# Reshaping a nanobody against bacterial acetyl-CoA carboxylase

A methionine sits in a loop of bacterial acetyl-CoA carboxylase, next to a serine, and the starting nanobody gathers several greasy side chains around it. All structures and binding effects here are computed, not measured.

Target sequence (possibly a single domain): MATVKASMAGTVWKIVVAEGEQVTAGQDVAILESMKMEIPIAAEEDGVVTKIIANEGDFINVDDDILEIE

Starting binder: EVQLVESGGGVVQPGGSLRLSCAASGSSFIIQFAAWYRQAPGKQRELVALIIDDGRSGSADSVKGRFTISRVNAKDTVYLQMNSLRPEDTALYYCYMFLRVDKRFRPYWGQGTLVTVSS

The two are predicted to dock like this:
Amino acid sequence: MATVKASMAGTVWKIVVAEGEQVTAGQDVAILESMKMEIPIAAEEDGVVTKIIANEGDFINVDDDILEIE
Amino acid sequence: EVQLVESGGGVVQPGGSLRLSCAASGSSFIIQFAAWYRQAPGKQRELVALIIDDGRSGSADSVKGRFTISRVNAKDTVYLQMNSLRPEDTALYYCYMFLRVDKRFRPYWGQGTLVTVSS
Repeated sequence: MATVKASMAGTVWKIVVAEGEQVTAGQDVAILESMKMEIPIAAEEDGVVTKIIANEGDFINVDDDILEIE
Repeated sequence: EVQLVESGGGVVQPGGSLRLSCAASGSSFIIQFAAWYRQAPGKQRELVALIIDDGRSGSADSVKGRFTISRVNAKDTVYLQMNSLRPEDTALYYCYMFLRVDKRFRPYWGQGTLVTVSS
């Protein structure tokens, strides 16, 4: 099990994957907005999304959990 | 191993200027983005300025027009130019870099440099 974490403080603009979806390393799974710039967040490992922790519109800090994969 | 070393903090009068530097050293890496955060006593750490790998940059509304982040790609160094300093800018300033090291992205923090603005 791996956790995808925010690389930057900002607002969760979009979660682009769903629970149960297969993802590959390097695949974008979320997009944050910080200082009017879009910051893509990628999975570091292959796996299946098991839990989405952060919701669109949430303010989030660096290293906060966004979602889990297995 | 990558280390971030901040410098440039100190005591300055209101209206003065300081330039903070953050140098990354160590193994081979590529800067994906860099930022400055600050934390005043009793407050949460806040993002002050951000610069990303395509050269776009931004700063928080509280420092807009006064602070400018920049980088020198050839030297792996990021700067924060702070102008028109106010007492409320007093804080410990942290450099943050999100680096690609050996095809993985990793966050790195500096130890902080203190800026005190007082008459």

Numbering runs sequentially along each chain rather than following an antibody scheme. Every replacement is in the binder, and each mutant is compared with the baseline, the best design so far.

## Mutant 1

Replace F to Q at position 33 (CDR1) and R to W at position 56 (CDR2). F33 rests on target S7 and M8, while R56 grazes target M37. What happens to binding?

Result: Reduced binding is predicted. The mutant cannot be placed reliably on the target, so contacts offer no explanation.

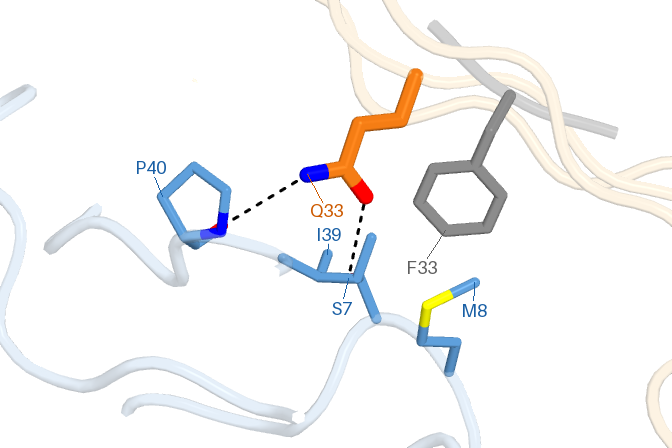
F to Q at position 33 near target S7 and M8, with the old side chain gray, the new one orange and target residues blue. Throughout, dashed lines are the polar contacts of just the one model drawn; the text follows the consensus of the predictions, so the two can differ.

## Mutant 2

Try F to N at position 33 and R to F at position 56, removing the same contacts. Is this a better binder?

Result: No, it is predicted to be poorer, again without a trustworthy pose. Both mutants trade a ring for an amide at 33, but the aromatic at 56 could also be responsible.

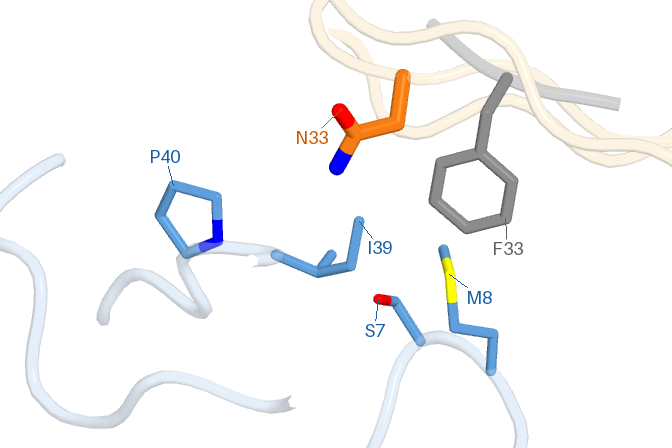
F to N at position 33 near target S7 and M8.

## Mutant 3

Combine F to H at position 33 with two CDR3 replacements, F to Y at position 98 and P to R at position 107. Both phenylalanines touch target S7, and P107 brushes target D63. Better or worse?

Result: Better, by prediction, and this becomes the baseline. H33 hydrogen-bonds to target S7 while still covering M8, and Y98 stays against S7. R107 bonds to the target's K5 backbone and forms salt bridges with E44 and D63. The added polar pairing probably helps, though no replacement is isolated.

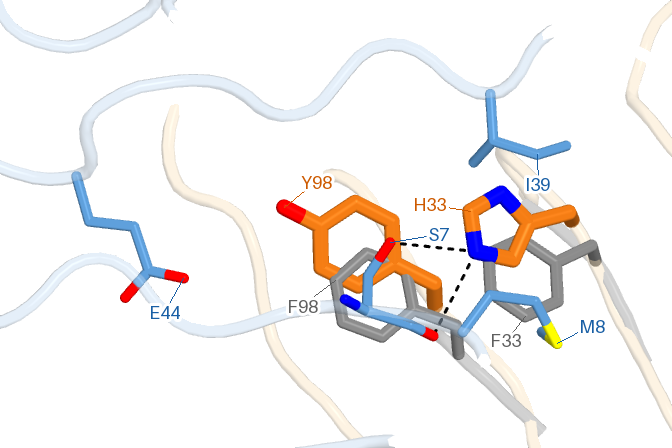
F to H at position 33 and F to Y at position 98, with target S7, M8, I39 and E44.

## Mutant 4

Make S to N at position 59, where the CDR2 serine only skims target M35. How does binding respond?

Result: Predicted binding is essentially unaltered, so the baseline stays. N59 is just as peripheral.

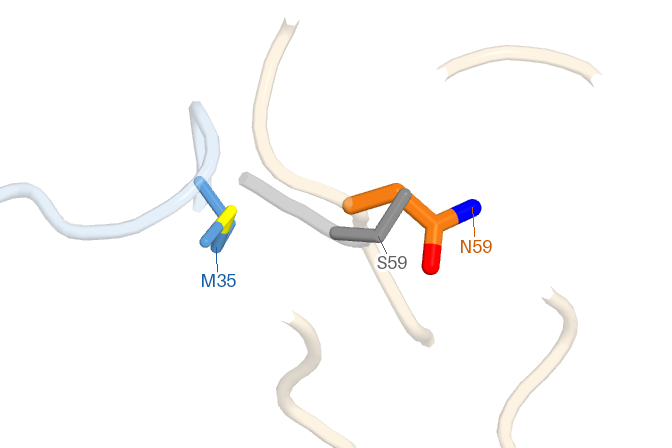
S to N at position 59 beside target M35.

## Mutant 5

Pair L to N at position 50 with S to A at position 59. L50, in CDR2, lies against target M8, S34, M37 and I39, and S59 skims M35. Is this the stronger binder?

Result: No, the two are predicted to be on par. N50 touches target M8 and M35 and hydrogen-bonds to S34, perhaps offsetting packing lost around M8. A59 remains marginal.

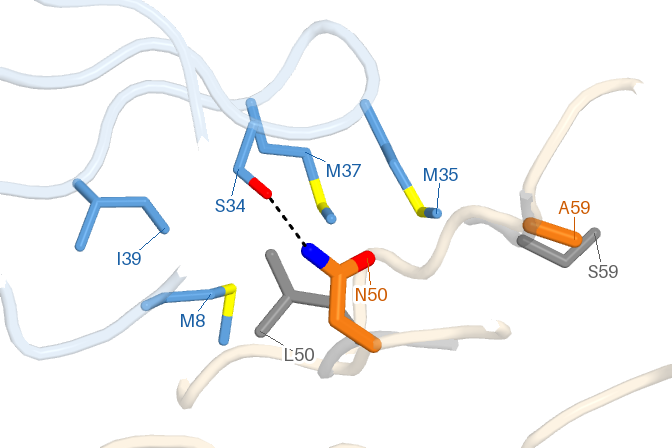
L to N at position 50 and S to A at position 59, with target M8, S34 and M35.

## Mutant 6

Make H to F at position 33, I to L at position 52 and R to Q at position 107. H33 bonds to target S7, I52 contacts M37, and R107 pairs with E44 and D63. Does binding improve or worsen?

Result: It is predicted to worsen. F33 and L52 reach target I39, but F33 cannot hydrogen-bond to S7, and Q107 keeps only a hydrogen bond to D63. Extra packing seems not to repay the polar losses.

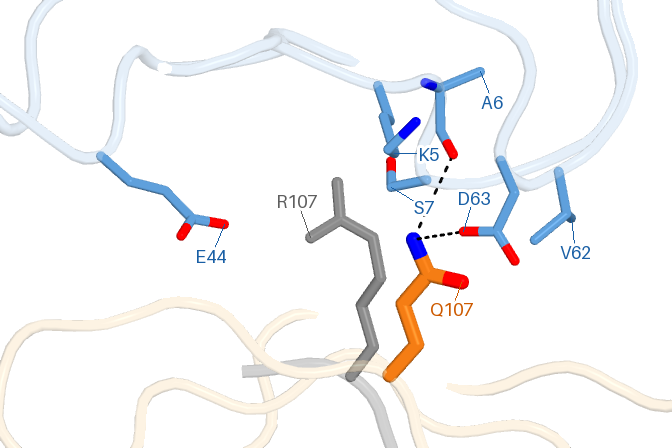
R to Q at position 107 near target K5, E44 and D63.

## Mutant 7

Change F to P at position 105, a CDR3 residue in faint contact with target A42 and E44. What is the consequence?

Result: Greatly enhanced binding is predicted, giving a new baseline. P105 nestles against target A42, A43 and E44. Binder Y98 and R100 gain hydrogen bonds to the target backbone at A42 and G26 respectively, and binder R104 meets target A25. Proline restricts backbone motion and may hold the loop in a fitting shape.

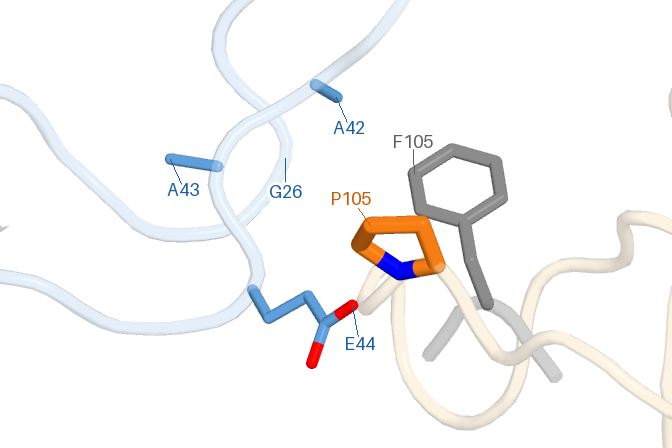
F to P at position 105 with target A42, A43 and E44.

## Mutant 8

Test I to L at position 52 alone, where isoleucine leans on target M37. Does it beat the baseline?

Result: No, they are computed to be level. L52 adds target I39, but the two similar hydrophobic side chains appear interchangeable.

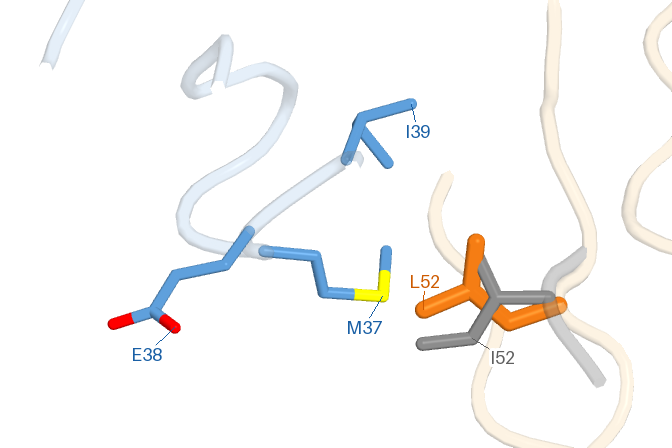
I to L at position 52 beside target M37 and I39.

## Mutant 9

Try L to S at position 50. The leucine now touches target M8, S34, M35 and M37. Better or worse?

Result: Neither, predicted binding is similar. S50 retains only target M8, suggesting that leucine's wider contacts contribute little overall.

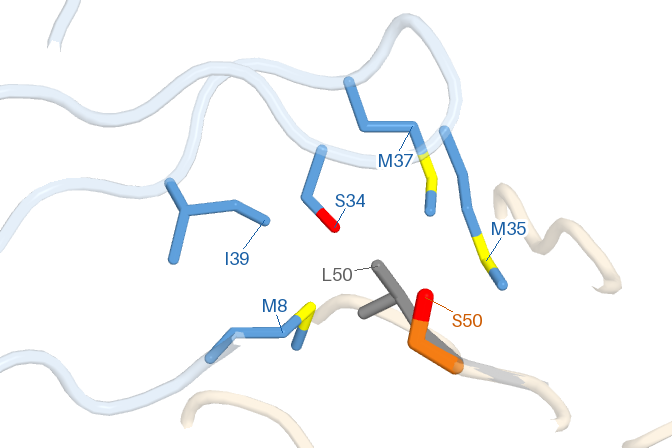
L to S at position 50 among target M8, S34, M35 and M37.

## Mutant 10

Combine A to L at position 35, Y to V at position 98 and P to H at position 105. Binder A35 touches target M8, Y98 spans S7 and the A42 backbone, and P105 covers A42 through E44. How does binding change?

Result: Predicted binding is sharply reduced. L35 still meets target M8, but V98 and H105 hardly reach the target, and backbone bonds to S7, G26 and A42 vanish. CDR3 has probably lost its fit.

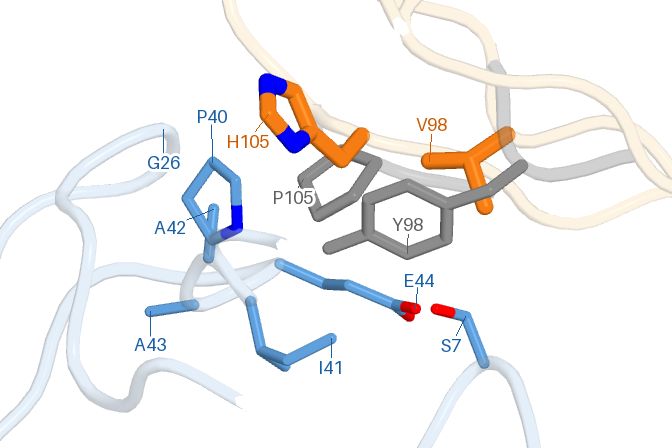
P to H at position 105 and Y to V at position 98, with target S7, A42 and E44.

## Mutant 11

In CDR2, make L to G at position 50, I to V at position 52 and G to I at position 58. L50 and I52 share target M37, while G58 brushes M35 and M37. Is this a better binder?

Result: No, the prediction is poorer. V52 keeps target M37 and I58 contacts M35 and M37, but G50 leaves M8. Having no side chain at 50 may open a gap, although the other replacements could contribute.

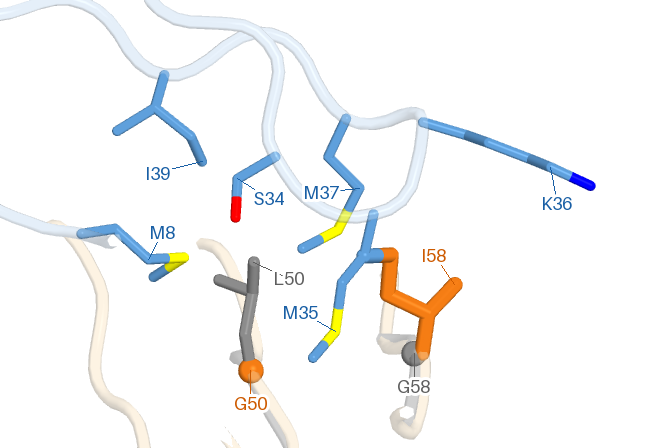
L to G at position 50 and G to I at position 58, with target M8, M35 and M37.

## Mutant 12

Make L to F at position 50, Y to R at position 96 and R to L at position 100. L50 sits among the target's methionines, Y96 touches V62 and bonds to the S7 backbone, and R100 bonds to the G26 backbone. Tighter or weaker?

Result: Neither, binding is expected to be similar. F50 adds target I39, and R96 bonds to the A6 and S7 backbone and pairs with D63. L100 lets go of the target, so gains and losses may cancel.

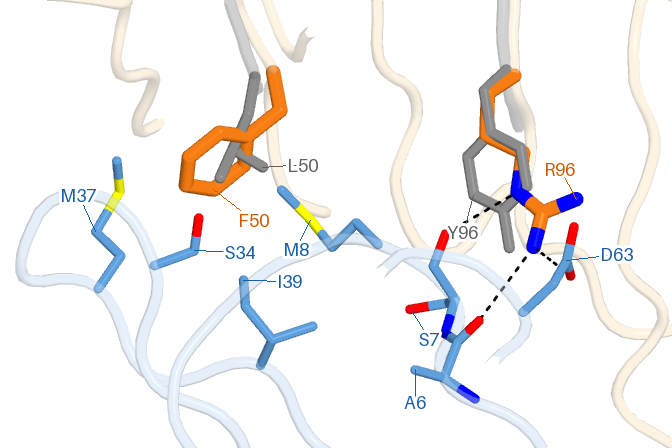
L to F at position 50 and Y to R at position 96, with target S7, M8, I39 and D63.

## Mutant 13

Pair R to K at position 56 with Y to F at position 98. R56 now lies on target M37, and Y98 touches S7 and bonds to the A42 backbone. What follows for binding?

Result: A large reduction is predicted. K56 and F98 keep their packing, but without a hydroxyl F98 cannot bond to target A42, and neighbouring CDR3 contacts slip. That hydroxyl is the likelier cause, though it is not tested alone.

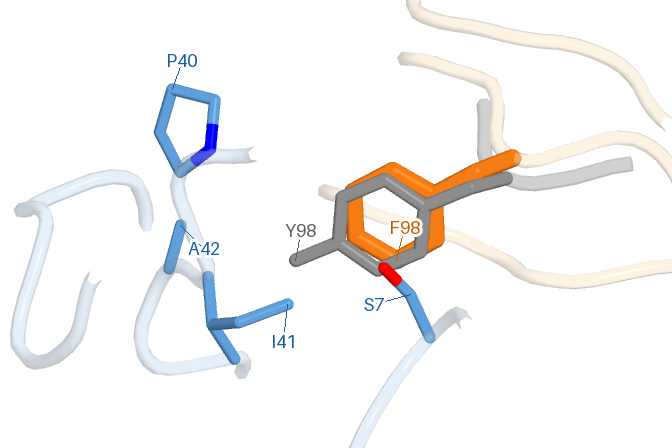
Y to F at position 98 near target S7 and A42.

## Mutant 14

Combine H to F at position 33, G to N at position 58 and K to G at position 103. H33 bonds to target S7 and touches I39, G58 grazes M35 and M37, and K103 grazes G26. Does this outdo the baseline?

Result: No, it is predicted to be far poorer. N58 bonds to the target's M35 backbone and G103 stays peripheral. F33 packs well but forfeits the S7 hydrogen bond, a plausible cost shared with mutant 6.

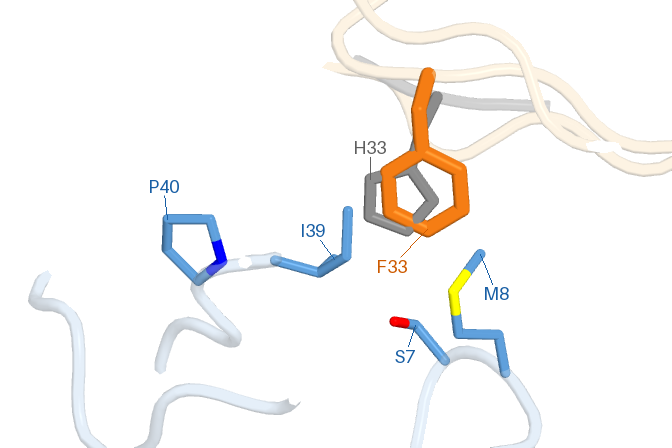
H to F at position 33 with target S7, M8 and I39.

## Mutant 15

Make L to A at position 50, I to L at position 52 and D to S at position 53. L50 contacts target M8, S34, M35 and M37, I52 contacts M37, and D53 has no lasting partner. Better or worse?

Result: Better, in the model, and all three are carried forward. A50 touches only target M8, L52 adds I39, and S53 stays free. Binder H33 regains target M8 and the S7 backbone, so the smaller residue at 50 may let its neighbours settle. Credit remains uncertain.

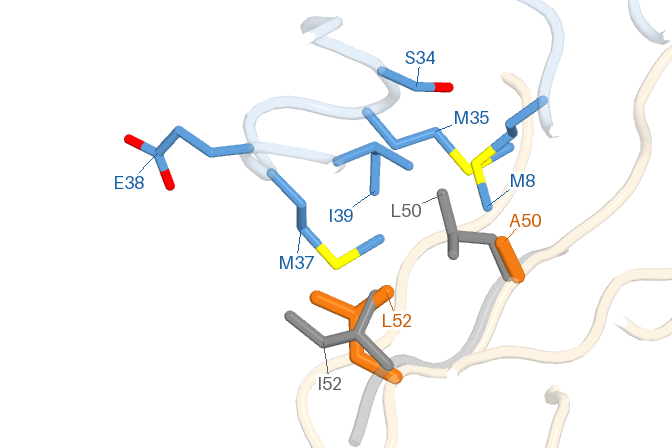
L to A at position 50 and I to L at position 52, with target M8, M37 and I39.

## Mutant 16

Try Y to K at position 96, where tyrosine touches target S7 and V62 and bonds to the S7 backbone. What is the effect?

Result: Binding is predicted to be about unaltered. K96 keeps target V62 and gains a salt bridge with D63, which may compensate for losing S7.

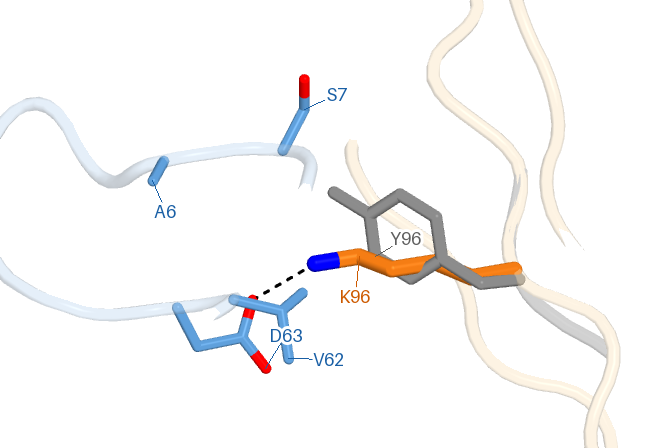
Y to K at position 96 near target S7, V62 and D63.

## Mutant 17

Make R to L at position 56, Y to F at position 98 and R to Y at position 107. R56 skims target M37, Y98 bonds to the A42 backbone, and R107 pairs with E44 and D63. Is this the better binder?

Result: No, it is computed to be much poorer. L56 rests on target M37 and Y107 on E44, but the salt bridges and the backbone bonds to A42 and G26 disappear. Packing again seems a weak substitute for polar anchors.

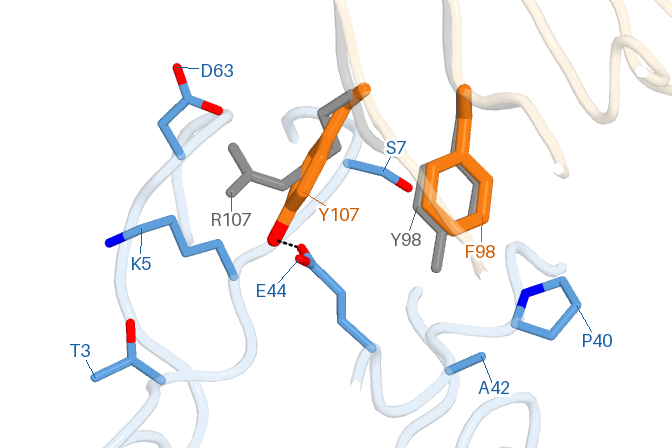
R to Y at position 107 and Y to F at position 98, with target A42, E44 and D63.

## Mutant 18

Pair S to T at position 28 with Y to H at position 96. S28, in CDR1, has no stable target contact, while Y96 engages target S7 and V62. Does binding rise or fall?

Result: It is predicted to rise, making this the baseline. H96 preserves tyrosine's contacts, T28 stays off the target, and binder R107 now touches target S7. A smaller ring may fit more comfortably, but the contacts do not clearly explain the gain.

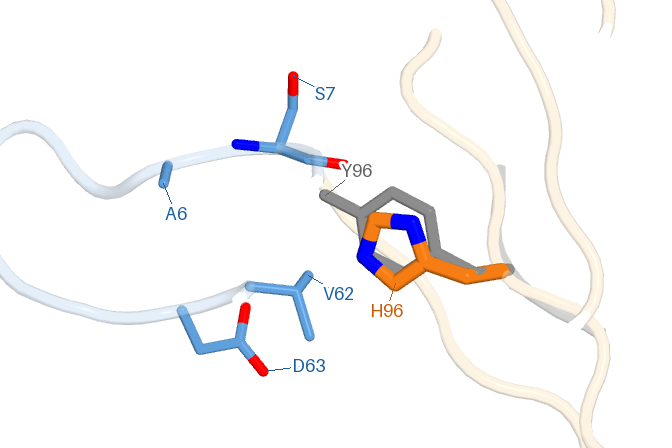
Y to H at position 96 beside target S7 and V62.

## What this target wants

Mutant 18 is the best design overall, carrying forward the replacements of mutants 3, 7 and 15. Its modelled interface is confident, and it is predicted to bind far better than the start.

Final binder: EVQLVESGGGVVQPGGSLRLSCAASGSTFIIQHAAWYRQAPGKQRELVAAILSDGRSGSADSVKGRFTISRVNAKDTVYLQMNSLRPEDTALYYCHMYLRVDKRPRRYWGQGTLVTVSS

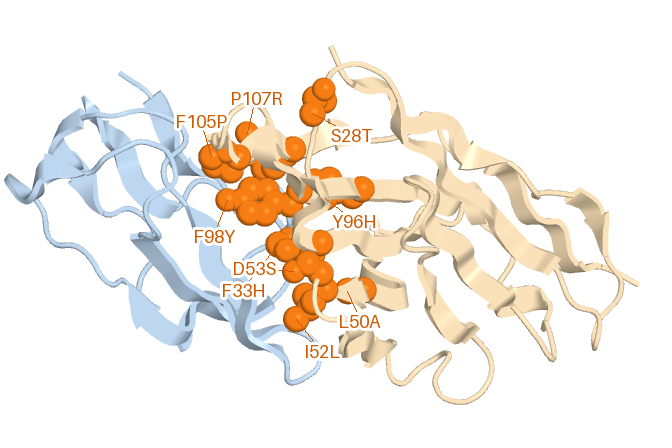
The final complex, with the target pale blue, the binder pale orange and side chains that differ from the start as orange spheres.

The predictions favor hydrogen-bonding rings around target S7: histidine at binder positions 33 and 96, and tyrosine at 98, whose hydroxyl can reach the target's A42 backbone. Proline at 105, against target A42 through E44, gives the clearest gain from a single replacement. Arginine at 107 suits the acidic target residues E44 and D63.

The target's methionines seem content with modest hydrophobic cover from binder L47, A50 and L52. Position 50 tolerates a range of sizes, and position 59 matters little among the residues tried.

The predictions disfavor mutants that remove the hydroxyl at 98, the charge at 107, the proline at 105 or the polar ring at 33, or that put glycine at 50. These warnings rest largely on combined replacements, so each is an inference.